The target is butyrophilin-like protein 1 from oysters (Ostreidae), possibly just one domain of it. The site spans several strands, neighboring loops and a short stretch of helix.

Target sequence: MTDDGTFAWIIIAAVSLWWKLDSNGAVYAEGITQKLVDSGSQEVLECFIKNNKSEAKLIRWVKYSGMFPILIFQQMQHYPEFIKDGYLGRVRLVNQSSLELSDIRSSDEGLYECSITHTDGGKEELTHVHLKVKGNS

Starting nanobody: QVQLVESGGGLVQPGGSLRLSCAASRSLSSFFRTGWYRQAPGKERESVASHFIFGRTNYADSVKGRFTISRDNAKNTVYLQMNSLKPEDTAVYYCTTVDLKTVEQSWGQGTQVTVSS

The predicted pose of the binder on its target:
Amino acid sequence: MTDDGTFAWIIIAAVSLWWKLDSNGAVYAEGITQKLVDSGSQEVLECFIKNNKSEAKLIRWVKYSGMFPILIFQQMQHYPEFIKDGYLGRVRLVNQSSLELSDIRSSDEGLYECSITHTDGGKEELTHVHLKVKGNS
Amino acid sequence: QVQLVESGGGLVQPGGSLRLSCAASRSLSSFFRTGWYRQAPGKERESVASHFIFGRTNYADSVKGRFTISRDNAKNTVYLQMNSLKPEDTAVYYCTTVDLKTVEQSWGQGTQVTVSS
Repeated sequence: MTDDGTFAWIIIAAVSLWWKLDSNGAVYAEGITQKLVDSGSQEVLECFIKNNKSEAKLIRWVKYSGMFPILIFQQMQHYPEFIKDGYLGRVRLVNQSSLELSDIRSSDEGLYECSITHTDGGKEELTHVHLKVKGNS
Repeated sequence: QVQLVESGGGLVQPGGSLRLSCAASRSLSSFFRTGWYRQAPGKERESVASHFIFGRTNYADSVKGRFTISRDNAKNTVYLQMNSLKPEDTAVYYCTTVDLKTVEQSWGQGTQVTVSS
């Protein structure tokens, strides 16, 4: 087997592995959870606390609007939670840090980021969820 | 559609250095994430380094302190500086991007890095 033949096989195999699709046919982005939902439905955007050695001080959910992170939900210890106006009555935390979003609208589609900051000052935990609403074009 | 063109791979002795480049056909500000993955023969691909929008970076434990991801926004180019290379770093290295709006991931064709005494 020549170097050219070996290299060609490696490239072909790697390309084949990278075109994985989720169950709904969307192109898979490594490390980003994909959620495809119907308008008007309810869904949980999962975000789990992995550092169990210290308390979560701050849980934030942002949605990216182009380059800009827009704060959707925030809970800081000892403070009232923040909820952005367009989400009032439609979001709450479940399972400590996951965001339950109800009455889903086309405008909710986008990339969401959960960040968890701990009292020990360690590196924040980040989780990304892509919410796609069926029929949104 | 984004086009990604990697360069800078090659053969190097253990302890050597290489710098990989990835030229993107669009502004780097349009990507939520840019990064490098690698795949050695017979192994699953793995993330090596990622550069997120607004400057956060992540590295695989096996490369921390030896590899550095960086960007030149004016040239739409992502770099991977690889120092203190080991035979275990031998792999095809792939540039990748995640689009900020669509969250679709794109891949380059890869560049071979071979670390051999």

All structures and outcomes here are computed predictions, not measurements. Numbering runs sequentially along each chain, without an antibody scheme. Mutations are always in the binder, and each mutant is built from and compared with the working design, the best so far.

Q: R56 in CDR2 forms salt bridges with target E113 and E124 and rests on target L126, while V98 in CDR3 grazes target I32. Would R56→N with V98→L be a step backward?

A: Yes, predicted binding worsens sharply, and no reliable pose emerges. Asparagine lacks arginine's reach and charge, which may matter, but the larger leucine could also be responsible.

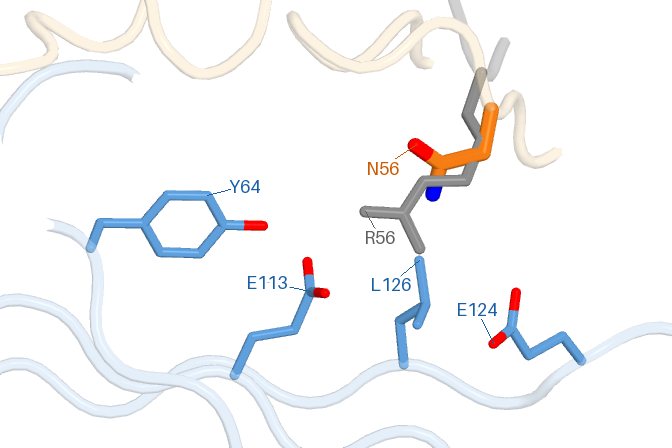
R56→N, old side chain gray and new orange, with target Y64, E113, E124 and L126 in blue. Each close-up shows one of several predicted models, with close polar atoms joined by dashes; the text goes by what most predictions agree on, which may be fewer bonds.

Q: F32 in CDR1 nestles against target Y64, L111 and H128. Is F32→W enhancing, neutral or detrimental for predicted affinity?

A: Strongly detrimental. The binder's placement becomes uncertain, perhaps because tryptophan's double ring is too large for this niche.

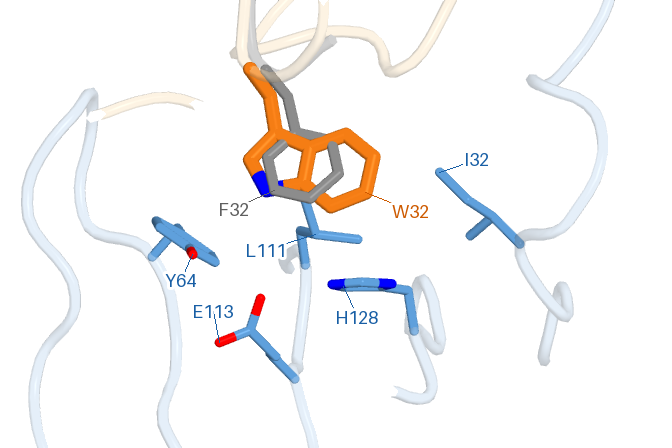
F32→W beside target Y64, L111 and H128.

Q: R56 pairs with the two target glutamates, V98 brushes target I32, and T102 in CDR3 skims target H130. Is a mutant with R56→W, V98→F and T102→S likely to gain or lose affinity?

A: It is predicted to lose a great deal, with no dependable pose. Two bulky rings and a lost charge are plausible causes that cannot be separated here.

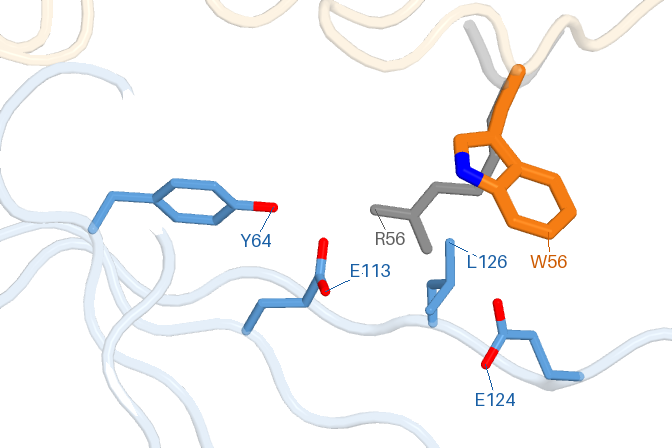
R56→W overlaid on the earlier pose, near target E113, E124 and L126.

Q: In CDR3, L100 lies against target Y64, G66 and M67, while Q105 touches target A29 and hydrogen-bonds to the backbone of target E30. Would L100→Y with Q105→W set the binder back?

A: Yes, modelled binding is far worse and the pose is unresolved. Tryptophan may be unable to reproduce glutamine's backbone bond, though tyrosine could contribute too.

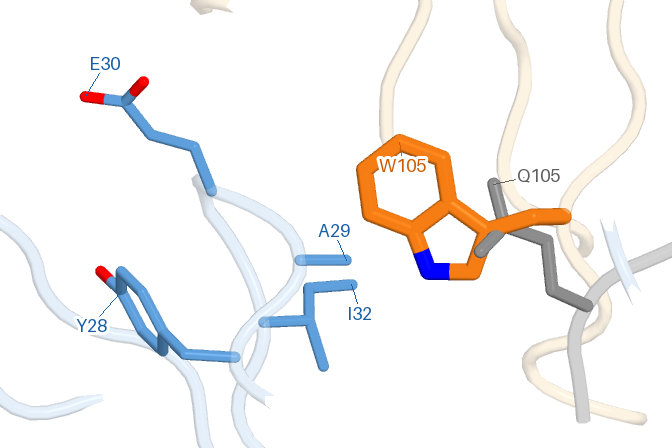
Q105→W beside target A29 and E30.

Q: N58 in CDR2 hydrogen-bonds to target K123, and L100 covers target Y64, G66 and M67. How would you classify N58→D with L100→F?

A: Enhancing, by prediction, and this becomes the working design. D58 forms a salt bridge with target K123, while F100 keeps leucine's partners. Binder R56 and the backbone of binder T57 also engage that lysine, although R56 loses its bridge to target E124 and binder I53 leaves target M67. Charge pairing and a broader hydrophobic surface could each help.

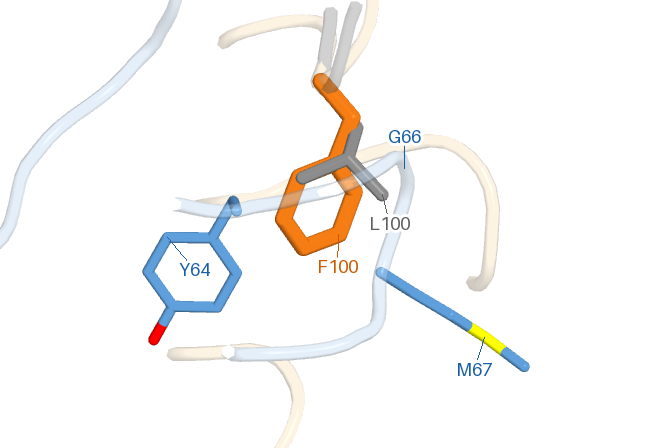
L100→F beside target Y64, G66 and M67.

Q: Starting from F32's contacts with target Y64, L111 and H128, should F32→Y gain or lose affinity?

A: A large loss is predicted, without a trustworthy pose. Tyrosine adds only a hydroxyl, so the niche probably lacks either room or a polar partner for it.

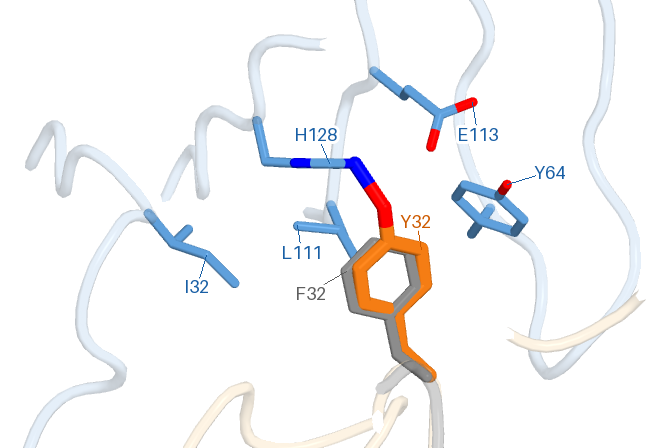
F32→Y beside target Y64, L111 and H128.

Q: T34 in CDR1 has no lasting target contact, F52 in CDR2 leans on target H128, and T102 grazes target H130. Would T34→V, F52→L and T102→Q be a step backward?

A: No, a predicted step forward, and all three are kept. V34 stays clear of the target, L52 only brushes target L126 and H128, and Q102 skims target H130. Binder R56 gains salt bridges to target E113 and E124, but the mutated residues' own contacts do not explain the improvement.

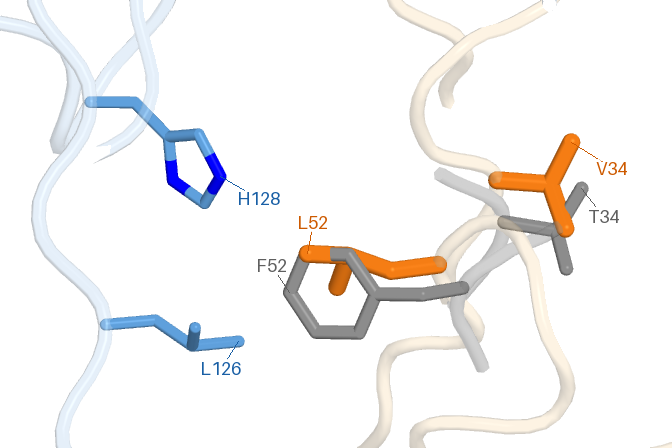
F52→L and T34→V with target L126 and H128.

Q: L52 lightly touches target L126 and H128, and Q105 holds target A29 and the E30 backbone. Is L52→V with Q105→H enhancing, neutral or detrimental?

A: Severely detrimental in the prediction, which settles on no clear pose. Histidine's rigid ring may miss the bond that glutamine's flexible amide reaches, though valine's share is unknown.

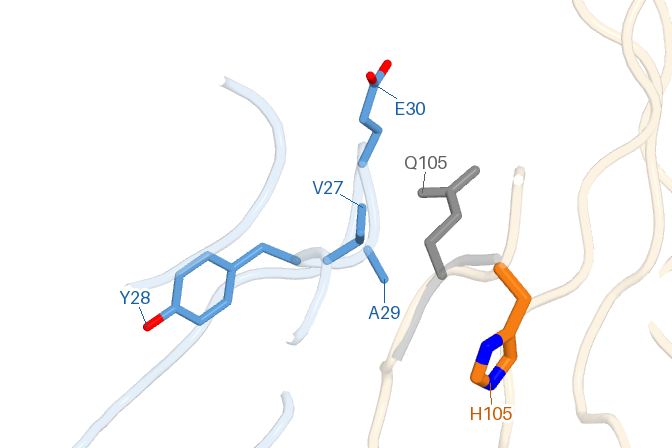
Q105→H overlaid on the earlier pose, near target A29 and E30.

Q: R33 in CDR1 and Q105 both hydrogen-bond to the backbone of target E30, while V98 and Q105 rest on target A29. Are R33→Y, V98→Y and Q105→N together likely to raise or lower affinity?

A: They are expected to lower it greatly, and the binder cannot be placed reliably. Both backbone bonds are probably at risk, and two new rings may crowd this target loop.

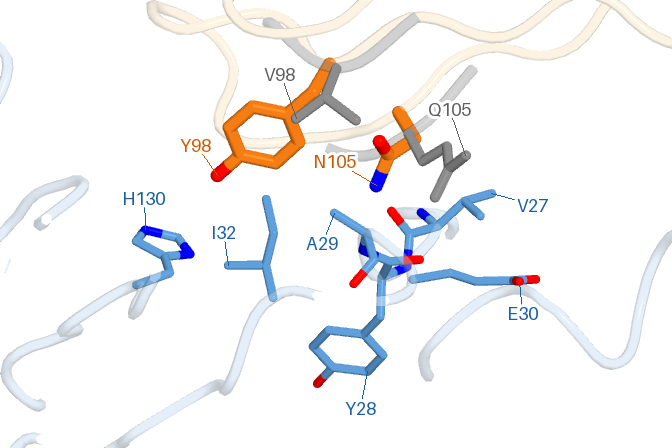
Q105→N and V98→Y overlaid on the earlier pose, near target A29, E30 and I32.

Q: F54 in CDR2 sits against target P69. Would F54→S be a setback?

A: No, predicted binding improves, and S54 joins the working design. Serine makes no persistent target contact. Binder R56 trades its two salt bridges for a backbone hydrogen bond to target E124 and packing against target K123, despite their like charges. Removing the ring may let CDR2 settle more comfortably, but the contacts give no clear explanation.

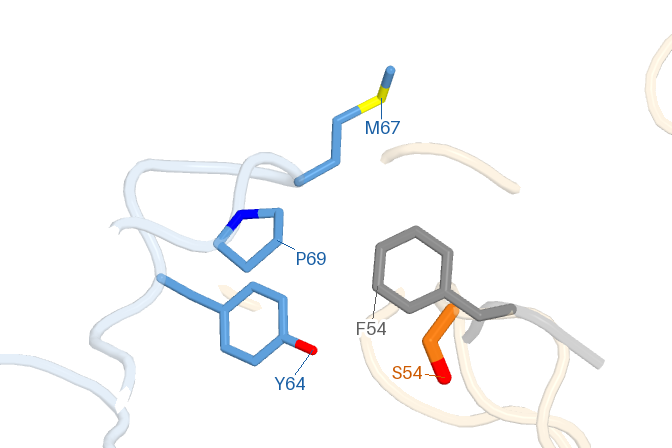
F54→S beside target Y64, M67 and P69.

Q: F32 now touches target I32 as well as target Y64, L111 and H128. How would you classify F32→T?

A: Highly detrimental to computed affinity, with no convincing pose. Small, polar threonine probably cannot fill the space the phenyl ring occupies.

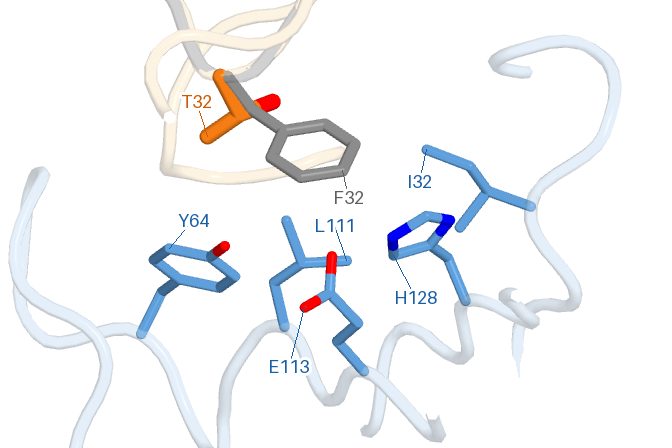
F32→T overlaid on the earlier pose, near target I32, Y64, L111 and H128.

Q: S29 in CDR1 grazes target M67, I53 in CDR2 meets target Y64, and Q105 engages target A29 and the E30 backbone. Should a mutant with S29→K, I53→Y and Q105→V gain or lose affinity?

A: It is predicted to lose heavily. K29 still only grazes target M67, and Y53 contacts that methionine instead of target Y64. V105 keeps target A29 but drops the hydrogen bond, which valine's side chain cannot make. Either lost contact could account for the decline.

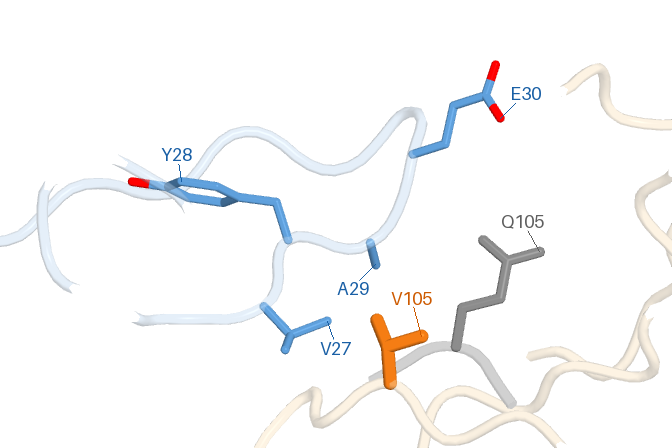
Q105→V beside target A29 and E30.

Q: S29 brushes target M67, F100 covers target Y64, G66 and M67, and E104 in CDR3 skims target V27. Would S29→N, F100→L and E104→D be a step backward?

A: No, the prediction is more like standing still, and the working design is unchanged. N29 and D104 remain peripheral, while L100 keeps target G66 and M67 but loses target Y64. Leucine seems an adequate hydrophobic substitute here.

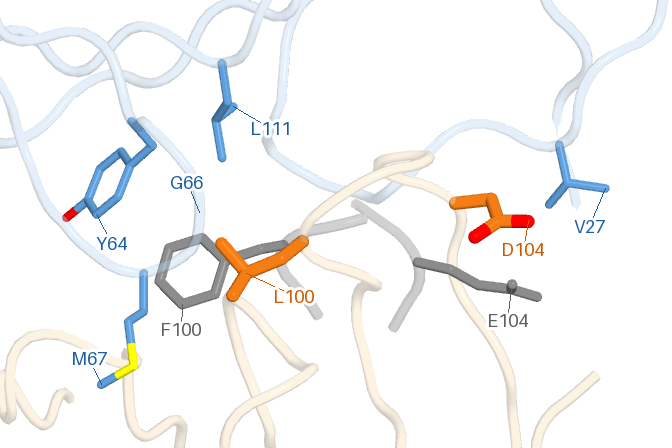
F100→L and E104→D with target V27, Y64, G66 and M67.

Q: R33 bonds to the backbone of target E30, T57 in CDR2 lightly meets target K123, and F100 lies on target Y64, G66 and M67. Are R33→D, T57→N and F100→E together enhancing, neutral or detrimental?

A: Very detrimental to modelled binding, leaving the pose in doubt. Aspartate may repel target E30, and glutamate likely suits the largely nonpolar patch poorly.

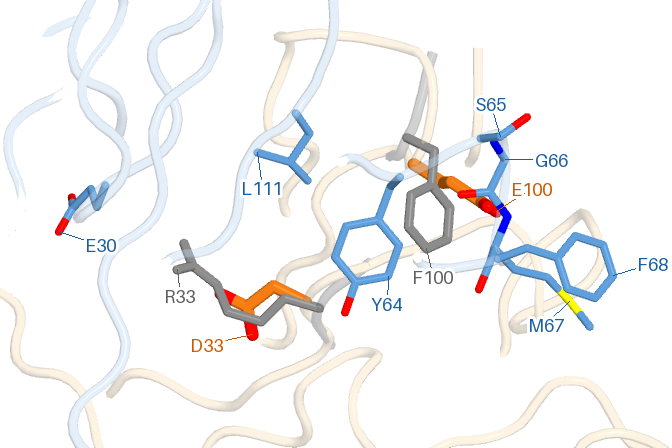
F100→E and R33→D overlaid on the earlier pose, near target E30, Y64 and M67.

Q: D58 pairs with target K123, and F100 spans target Y64, G66 and M67. Is D58→Q with F100→Y likely to gain or lose affinity?

A: A steep loss is predicted. Q58 has no steady partner, and Y100 retains only target G66. Binder R56 recovers its bridges to target E113 and E124, which apparently cannot offset the lost charge pair and packing.

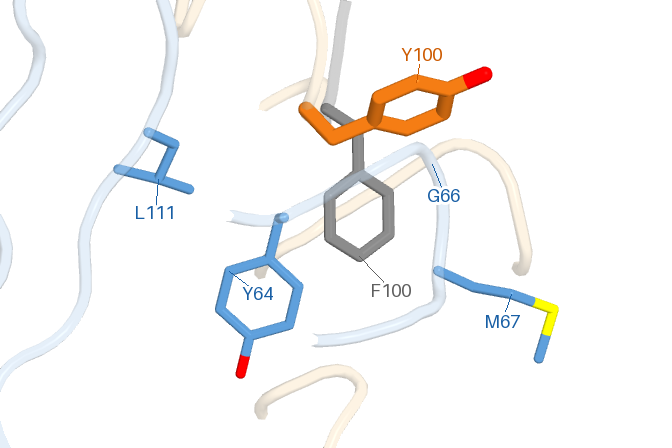
F100→Y beside target Y64, G66 and M67.

Q: R33 donates a hydrogen bond to the backbone of target E30. Would R33→L alone set the binder back?

A: Yes, predicted binding falls sharply, and no credible pose is found. Leucine's side chain is shorter, uncharged and unable to hydrogen-bond, suggesting that arginine's long polar reach matters.

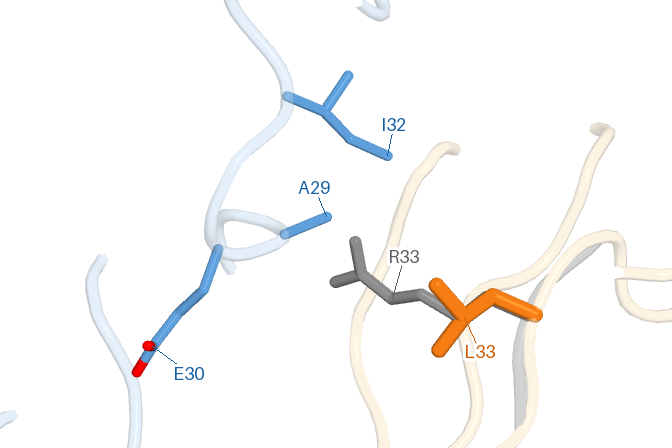
R33→L overlaid on the earlier pose, near target A29, E30 and I32.

Q: L52 grazes target E113, L126 and H128, V98 rests on target A29, and F100 covers target Y64, G66 and M67. How would you classify L52→Q, V98→A and F100→L together?

A: Strongly detrimental by prediction, with an uncertain pose. Since L100 is tolerated in other designs, lost packing at position 98 or added polarity at 52 seems the likelier cause.

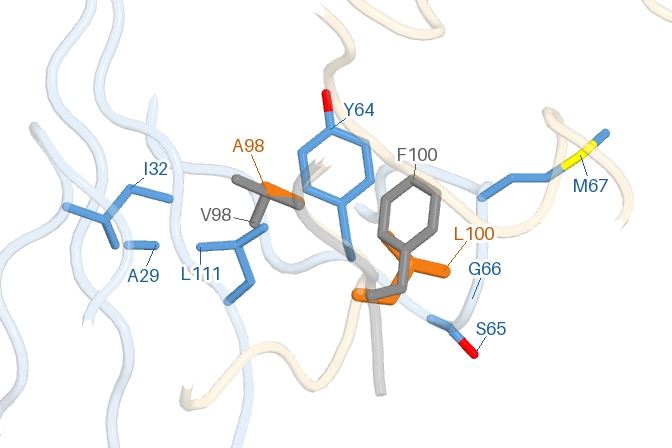
F100→L and V98→A overlaid on the earlier pose, near target A29, Y64 and M67.

The best design overall carries T34→V, F52→L, F54→S, N58→D, L100→F and T102→Q, and is predicted to bind far better than the start.

Final sequence: QVQLVESGGGLVQPGGSLRLSCAASRSLSSFFRVGWYRQAPGKERESVASHLISGRTDYADSVKGRFTISRDNAKNTVYLQMNSLKPEDTAVYYCTTVDFKQVEQSWGQGTQVTVSS

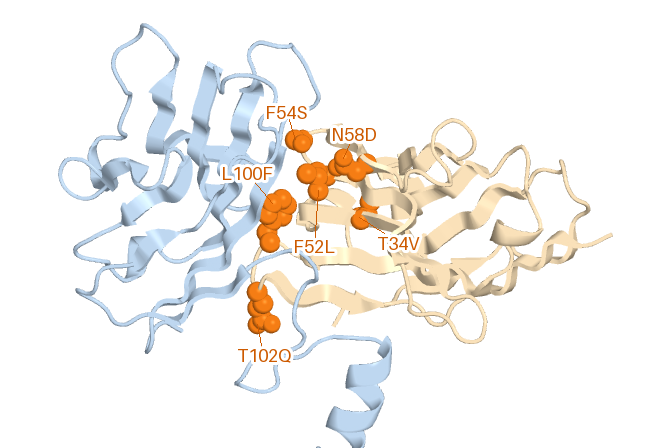
The final complex, target pale blue and binder pale orange, with side chains that differ from the start as orange spheres.

The predictions favor phenylalanine at binder position 32, fitted among target I32, Y64, L111 and H128, and arginine at 33 to reach the backbone of target E30. They also appear to favor glutamine at 105 for that same backbone, valine at 98, arginine at 56, aspartate at 58 opposite target K123, and phenylalanine or leucine at 100, although these positions change only in combinations. Binder I53 and V103 add hydrophobic packing, while the untested framework residues Y37, R45 and W107 cover target E30, W18 and W19.

The models prefer serine to phenylalanine at binder position 54, even at the cost of R56's salt bridges. They argue against resizing or adding polarity to F32, replacing R33 or Q105, and, more tentatively, putting a larger side chain at 98 or a polar one at 100.